Side-chain swaps in a minibinder for a plasmid stabilization protein

The starting design is a helical minibinder of 87 residues that sits against a plasmid stabilization protein from Nitrospirota, mainly through its first and fourth helices. All structures and effects on binding described here are computed, not measured.

Target sequence: MLKLKLEKSFVRKISKIIKHSSAIEDKLSKTFNLLQQDPFNPLLKTHPLAGFLKGLYSCSLTHNIRIVFKLNNDIVHLVNIGTHDEVYKKIL

Starting design: SWPPNLVAVVAAFAEELGEPDPEEQVPEFIRRADATAGLSEEEQVEQEVKRFMRLMEERRKDDLTEEEVRNLFGFLVKLYRKHKAAQ

Folding the sequences together gives this model.
């Protein structure tokens, strides 16, 4: 089982997302379980990111919300969460 | 065993407060939640928020607002209660 570490950027983002949608809470629980077991589980639809996001991965929380993470040893570092535009636009 | 998202959020709170061993704070959270389980969900959340905001002020931490802290403890208390109900 991998450890999950929430970076400060992720903590702030989830505090806002869960305020607006209790349905997101259940999806977060299921997604965190999958990430801890295997970040490449097919249900997560994980793919590597390119360019200035090289070294990071994106997985699906919902149809329109993604989680960005990085892997170091046995730790999944949760970096960002949001819509496609939100997680990619924050790059500058 | 406790859900990984509960463990991860408690550890993130502990890091925010500058705790030297964030993972040791999971049992402490559970002890407080057990002691207040007879209160309403809203009352449990408010007790945790009040405690956390006081500690942030004492330790001169300001990275999270009270609203952010409240939303996250709302999430934590729901996870705690859901897990307890399933036991």
């Amino acid at each position: 089982m991998l450890k999950l570490k929430l970076e400060k950027s992720f903590v702030r983002k989830i505090s806002k997302i869960i305020k607006h949608s209790s349905a997101i809470e259940d999806k977060l629980s299921k997604t965190f379980n999958l990430l801890q077991q295997d970040p490449f589980n097919p249900l997560l639809k994980t793919h590597p990111l390119a360019g200035f996001l090289k070294g990071l991965y994106s997985c699906s929380l919902t149809h329109n919300i993604r989680i960005v993470f990085k892997l170091n040893n046995d730790i999944v570092h949760l970096v960002n969460i949001g819509t496609h535009d939100e997680v990619y636009k924050k790059i500058l | 065993s406790w859900p990984p998202n509960l463990v991860a959020v408690v550890a993130a709170f502990a890091e925010e407060l500058g705790e030297p061993d964030p993972e040791e704070q999971v049992p402490e959270f559970i002890r407080r939640a057990d002691a207040t389980a007879g209160l309403s969900e809203e009352e449990q959340v408010e007790q945790e928020v009040k405690r956390f905001m006081r500690l942030m002020e004492e330790r001169r931490k300001d990275d999270l607002t009270e609203e952010e802290v409240r939303n996250l403890f709302g999430f934590l208390v729901k996870l705690y209660r859901k897990h307890k109900a399933a036991q």

On binder helix 4, Leu72 rests against target Ile14 and Ser15, and Phe75 against target Ile18, Glu25 and Leu28. Charged binder residues form salt bridges around this pair. On helix 1, Pro4 meets target Asn33 and Gln36, while Asn5 lies against target Ser29 and Phe32. Each trial makes one swap in the binder and is compared with the running best, initially this design.

Trial 1, L72R, is predicted to destabilize the complex severely. Leucine covers target Ile14 and Ser15, whereas the arginine variant cannot be placed on the target with confidence. A long, charged side chain is probably hard to bury beside isoleucine, where it must give up contact with water.

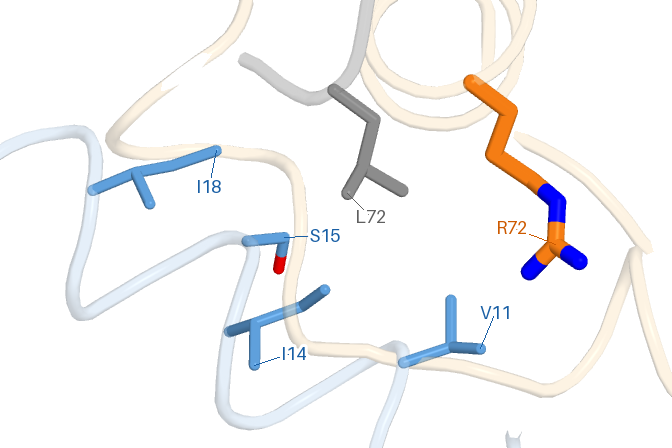
L72R laid onto the earlier design's pose, with the old side chain gray, the new one orange, and target Val11, Ile14, Ser15 and Ile18 blue. These views use one predicted model apiece and draw its polar contacts as dashes; the discussion ignores those that don't recur across predictions.

In trial 2, K82R leaves predicted binding about the same. Lysine and arginine both reach from helix 4 to form a salt bridge with target Asp26, and the running best keeps its lysine.

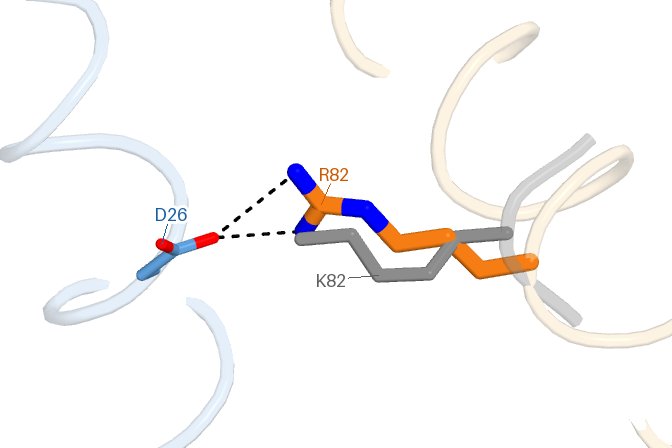
K82R beside target Asp26.

Trial 3 makes A12I, and predicted affinity falls. The alanine on helix 1 only grazes target Leu6 and Val11, while isoleucine presses against both. Elsewhere, binder Lys78 gains packing with target Glu25, but binder Lys82 loses its bridge to target Asp26. The branched side chain may shift how the binder sits, so extra hydrophobic contact need not be a net gain.

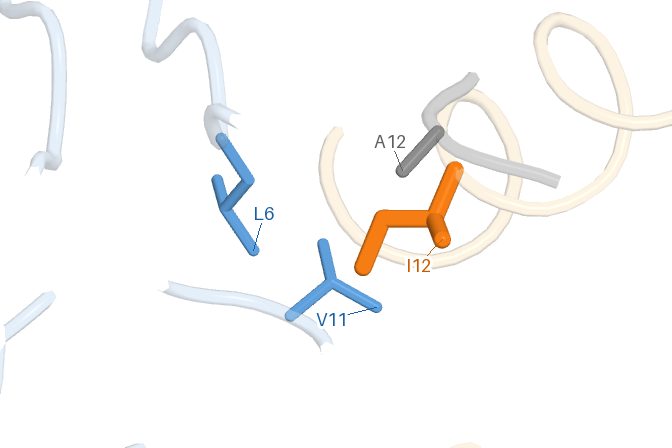
A12I with target Leu6 and Val11.

L72S, in trial 4, is computed to be highly unfavorable. No reliable bound arrangement emerges. Serine is small and polar, and presumably cannot replace leucine's contact with target Ile14 and Ser15. Taken with arginine, it suggests that the position needs nonpolar bulk.

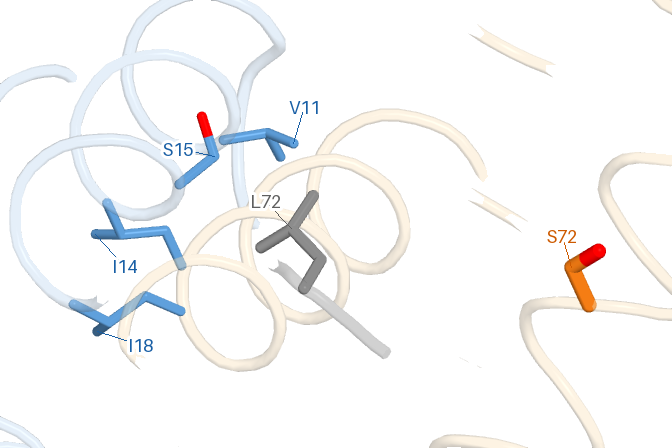
L72S laid onto the earlier design's pose, near target Val11, Ile14, Ser15 and Ile18.

With D63E in trial 5, predicted affinity holds roughly steady. The aspartate, in a binder loop, forms salt bridges with target Lys8 and Arg12. Glutamate loses both, though it lies against Lys8 and keeps the backbone hydrogen bond to Arg12. Those bridges appear dispensable.

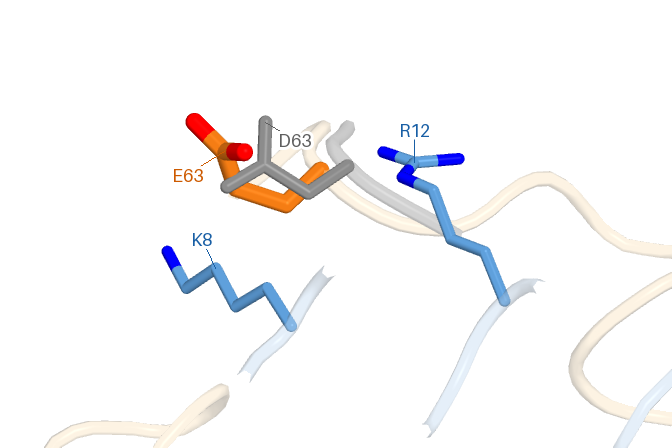
D63E with target Lys8 and Arg12.

Trial 6, L72M, is computed to be about neutral. Methionine keeps the contact with target Ile14 but not Ser15, while binder Ala12 and Lys78 gain packing against target Leu6 and Glu25, respectively. A nonpolar side chain of similar size seems an adequate substitute, though Leu72 stays.

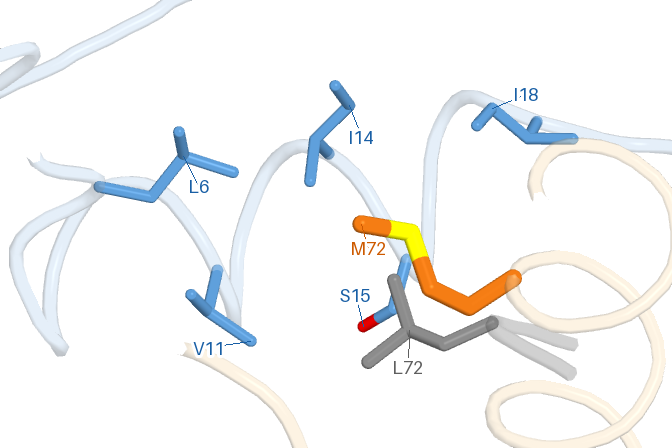
L72M among target Leu6, Val11, Ile14, Ser15 and Ile18.

Trial 7 reverses a charge with E23K, and predicted binding is essentially unchanged. The glutamate on helix 2 pairs with Lys3 on a target strand, which the new lysine hardly reaches. Surface salt bridges often contribute little, since water solvates the separated charges well.

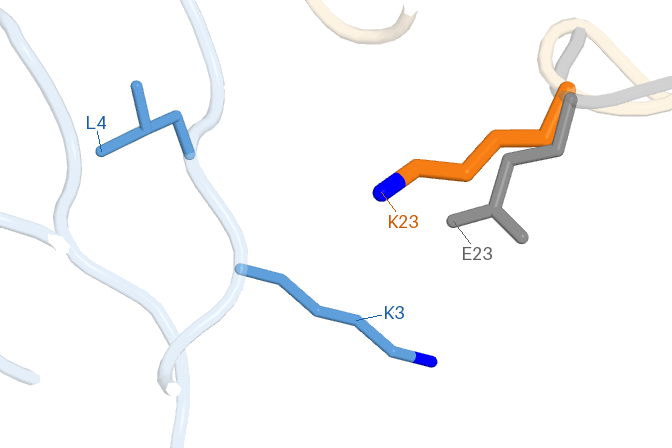
E23K near target Lys3 and Leu4.

In trial 8, K78R is predicted to stabilize the complex, and it joins the running best. Both side chains bridge from helix 4 to target Glu25, so the contacts alone do not explain the gain. Arginine's broad guanidinium group may offer the carboxylate better hydrogen-bond geometry.

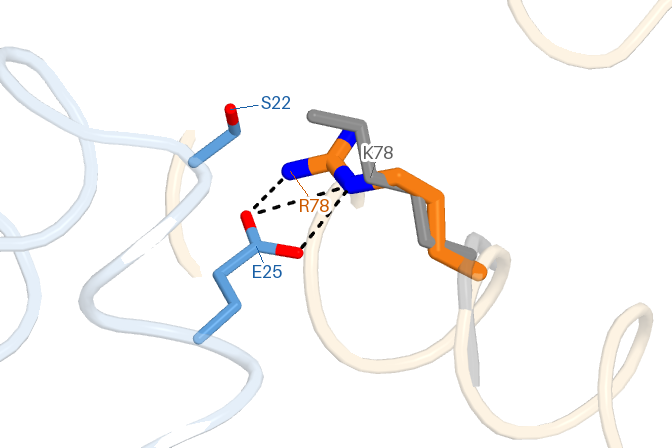
K78R with target Ser22 and Glu25.

Trial 9 makes R78N, and predicted binding is reduced. The short, neutral asparagine gives up the salt bridge and only brushes target Glu25 and Asp26. Other contacts shift too: binder Ala8 gains target Leu4, for example, while binder Leu72 loses target Ile14. Position 78 appears to need reach and positive charge, and arginine stays.

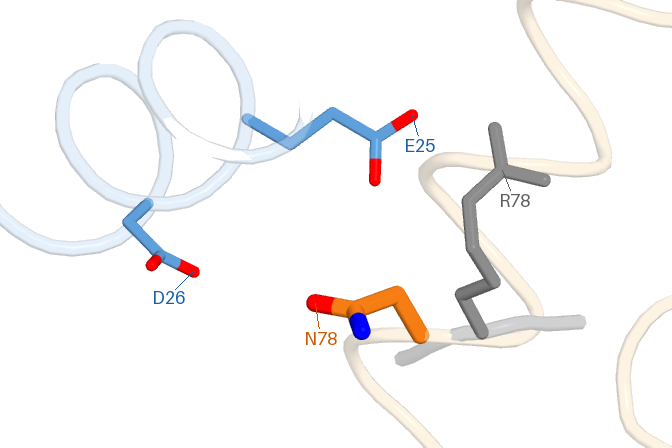
R78N beside target Glu25 and Asp26.

Trial 10 repeats K82R, now alongside binder Arg78, with little change in predicted affinity. In this running best, Lys82 scarcely contacts target Asp26. Arginine restores the salt bridge, which seems to be worth little by itself.

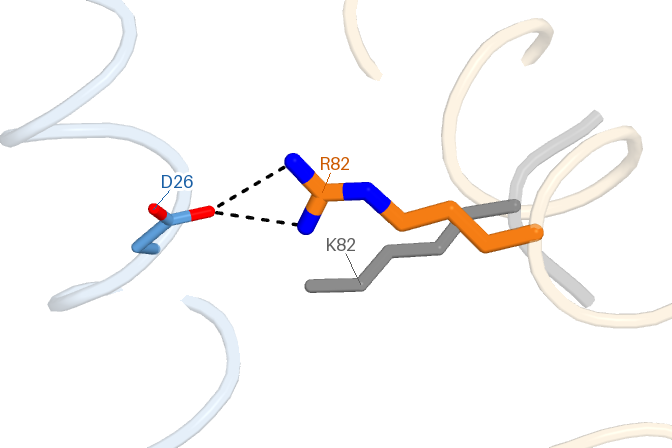
K82R with target Asp26.

N71D, in trial 11, leaves predicted binding much as it is. The asparagine on helix 4 hydrogen-bonds to the backbone of target Ser15 and lies against Ser15 and Ile18. Aspartate exchanges that bond for a salt bridge with target Lys19, and binder Leu72 slips off target Ile14. The gains and losses may cancel.

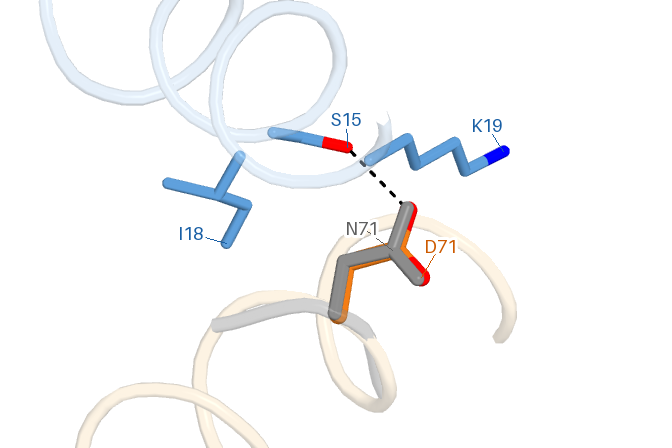
N71D with target Ser15, Ile18 and Lys19.

Trial 12, N71E, is also computed to be roughly neutral. Glutamate rests against target Ser15 and Lys19 without the hydrogen bond or a salt bridge, and binder Leu72 again loses target Ile14. Position 71 seems to tolerate several polar side chains, and its asparagine remains.

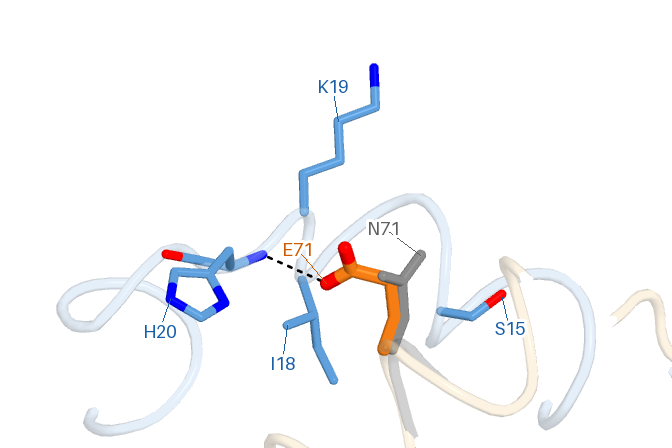
N71E near target Ser15, Ile18, Lys19 and His20.

After E67V in trial 13, predicted affinity is about level. The glutamate on helix 4 pairs with target Lys19, whereas valine makes no lasting contact with the target. This bridge also looks expendable.

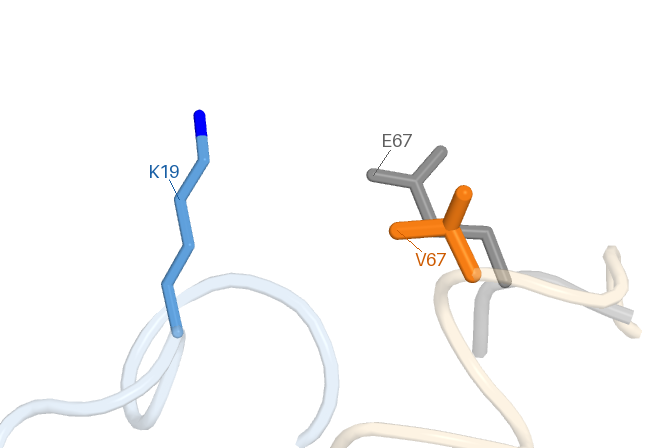
E67V beside target Lys19.

Trial 14 makes F75K, and predicted affinity falls sharply. Phenylalanine lies across target Ile18, Glu25 and Leu28, but the lysine variant has no dependable docked structure. Although Glu25 offers an opposite charge, the cost of putting an ammonium group beside the hydrophobic residues probably dominates.

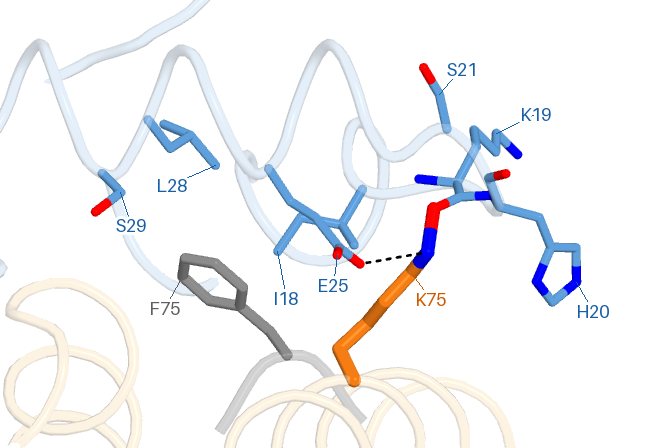
F75K with nearby target residues, including Ile18, Glu25, Leu28 and Ser29.

Trial 15 makes F75M, and predicted binding is greatly improved. Methionine keeps the contacts with target Ile18 and Glu25 but lets go of Leu28. On helix 1, binder Pro4 trades target Gln36 for Ser29 and Phe32, and binder Asn5 gains a hydrogen bond to the backbone of target Glu25. A flexible nonpolar chain may let both helices settle better than the rigid ring does. The running best now carries Met75 and Arg78.

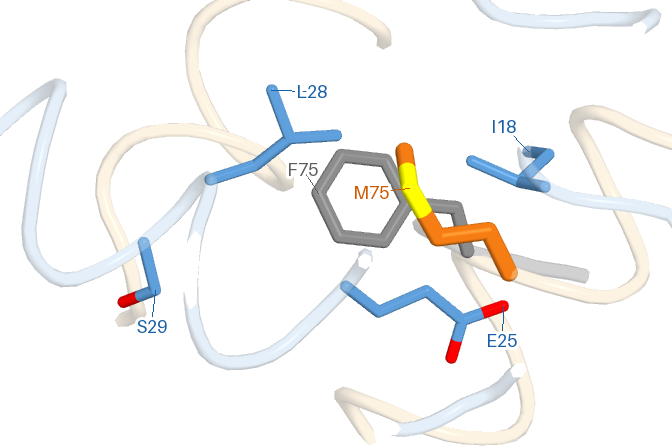
F75M among target Ile18, Glu25, Leu28 and Ser29.

In trial 16, E16D has no appreciable effect on predicted binding. The glutamate on helix 1 makes only glancing contact with target Lys8, while aspartate forms a salt bridge with it. Adding a bridge to this lysine seems to matter as little as removing one.

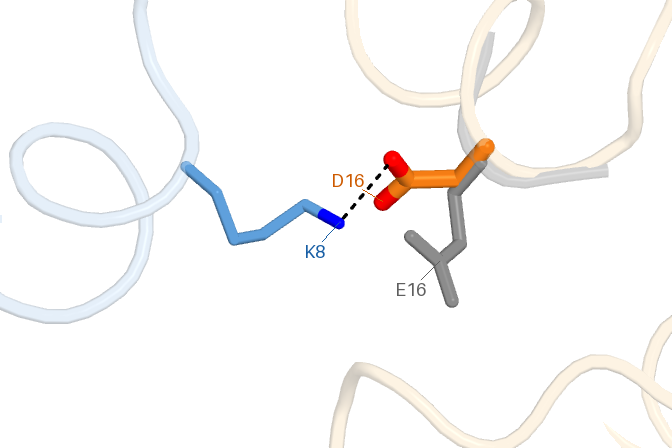
E16D with target Lys8.

M75E, in trial 17, is computed to be unfavorable. Like methionine, glutamate lies against target Ile18 and Glu25, but it brings a negative charge close to that of Glu25. Repulsion and the cost of burying a carboxylate are likely causes, and Met75 is retained.

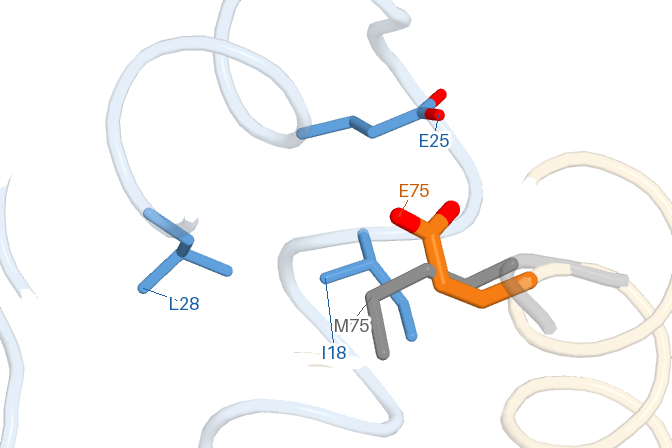
M75E near target Ile18, Glu25 and Leu28.

With N5L in trial 18, predicted affinity rises, and the swap enters the running best. Leucine gives up asparagine's hydrogen bond to the backbone of target Glu25 while keeping contact with Leu28, Ser29 and Phe32. That largely hydrophobic patch plausibly suits a hydrocarbon better than an amide. Among other shifts, binder Ala12 settles against target Leu6, and binder Glu68 gains a bridge to target Lys16.

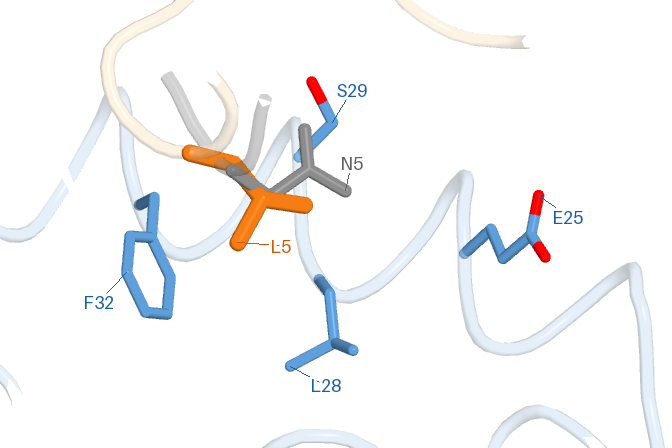
N5L with target Glu25, Leu28, Ser29 and Phe32.

Trial 19, D63S, leaves predicted binding effectively unchanged. The loop aspartate has a salt bridge with target Lys8 and a backbone hydrogen bond to target Arg12, whereas serine merely skims Arg12. Binder Glu16 also loses the bridge to Lys8 that it makes in the running best. Again these contacts appear to add little, and the swap is not carried forward.

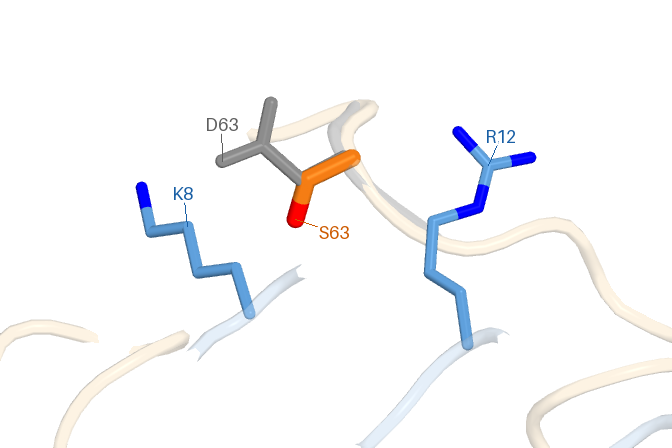
D63S beside target Lys8 and Arg12.

The best design overall combines N5L, F75M and K78R. Its predicted binding is far better than that of the start, and its interface is modelled with confidence.

Best design: SWPPLLVAVVAAFAEELGEPDPEEQVPEFIRRADATAGLSEEEQVEQEVKRFMRLMEERRKDDLTEEEVRNLFGMLVRLYRKHKAAQ

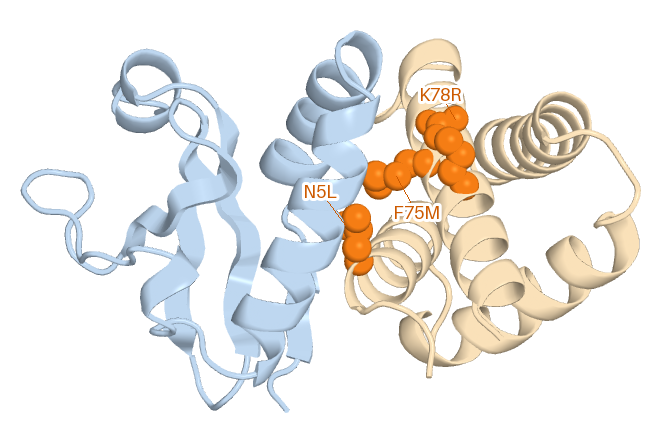
The whole complex, with the target pale blue, the binder pale orange, and the side chains changed by N5L, F75M and K78R as orange spheres.

For this target, the predictions favor an interface carried by binder positions 5, 72, 75 and 78. They prefer leucine at 5 against target Leu28 and Phe32, leucine or methionine at 72 against target Ile14, and methionine over phenylalanine at 75 against target Ile18. At 78 they favor arginine, paired with target Glu25. Binder positions 16, 23, 63, 67, 71 and 82 tolerate the individual swaps tried, even when salt bridges come or go. The changes to avoid, by these predictions, are arginine or serine at 72, a charge of either sign at 75, a short neutral side chain such as asparagine at 78, and the bulk of isoleucine in place of alanine at 12.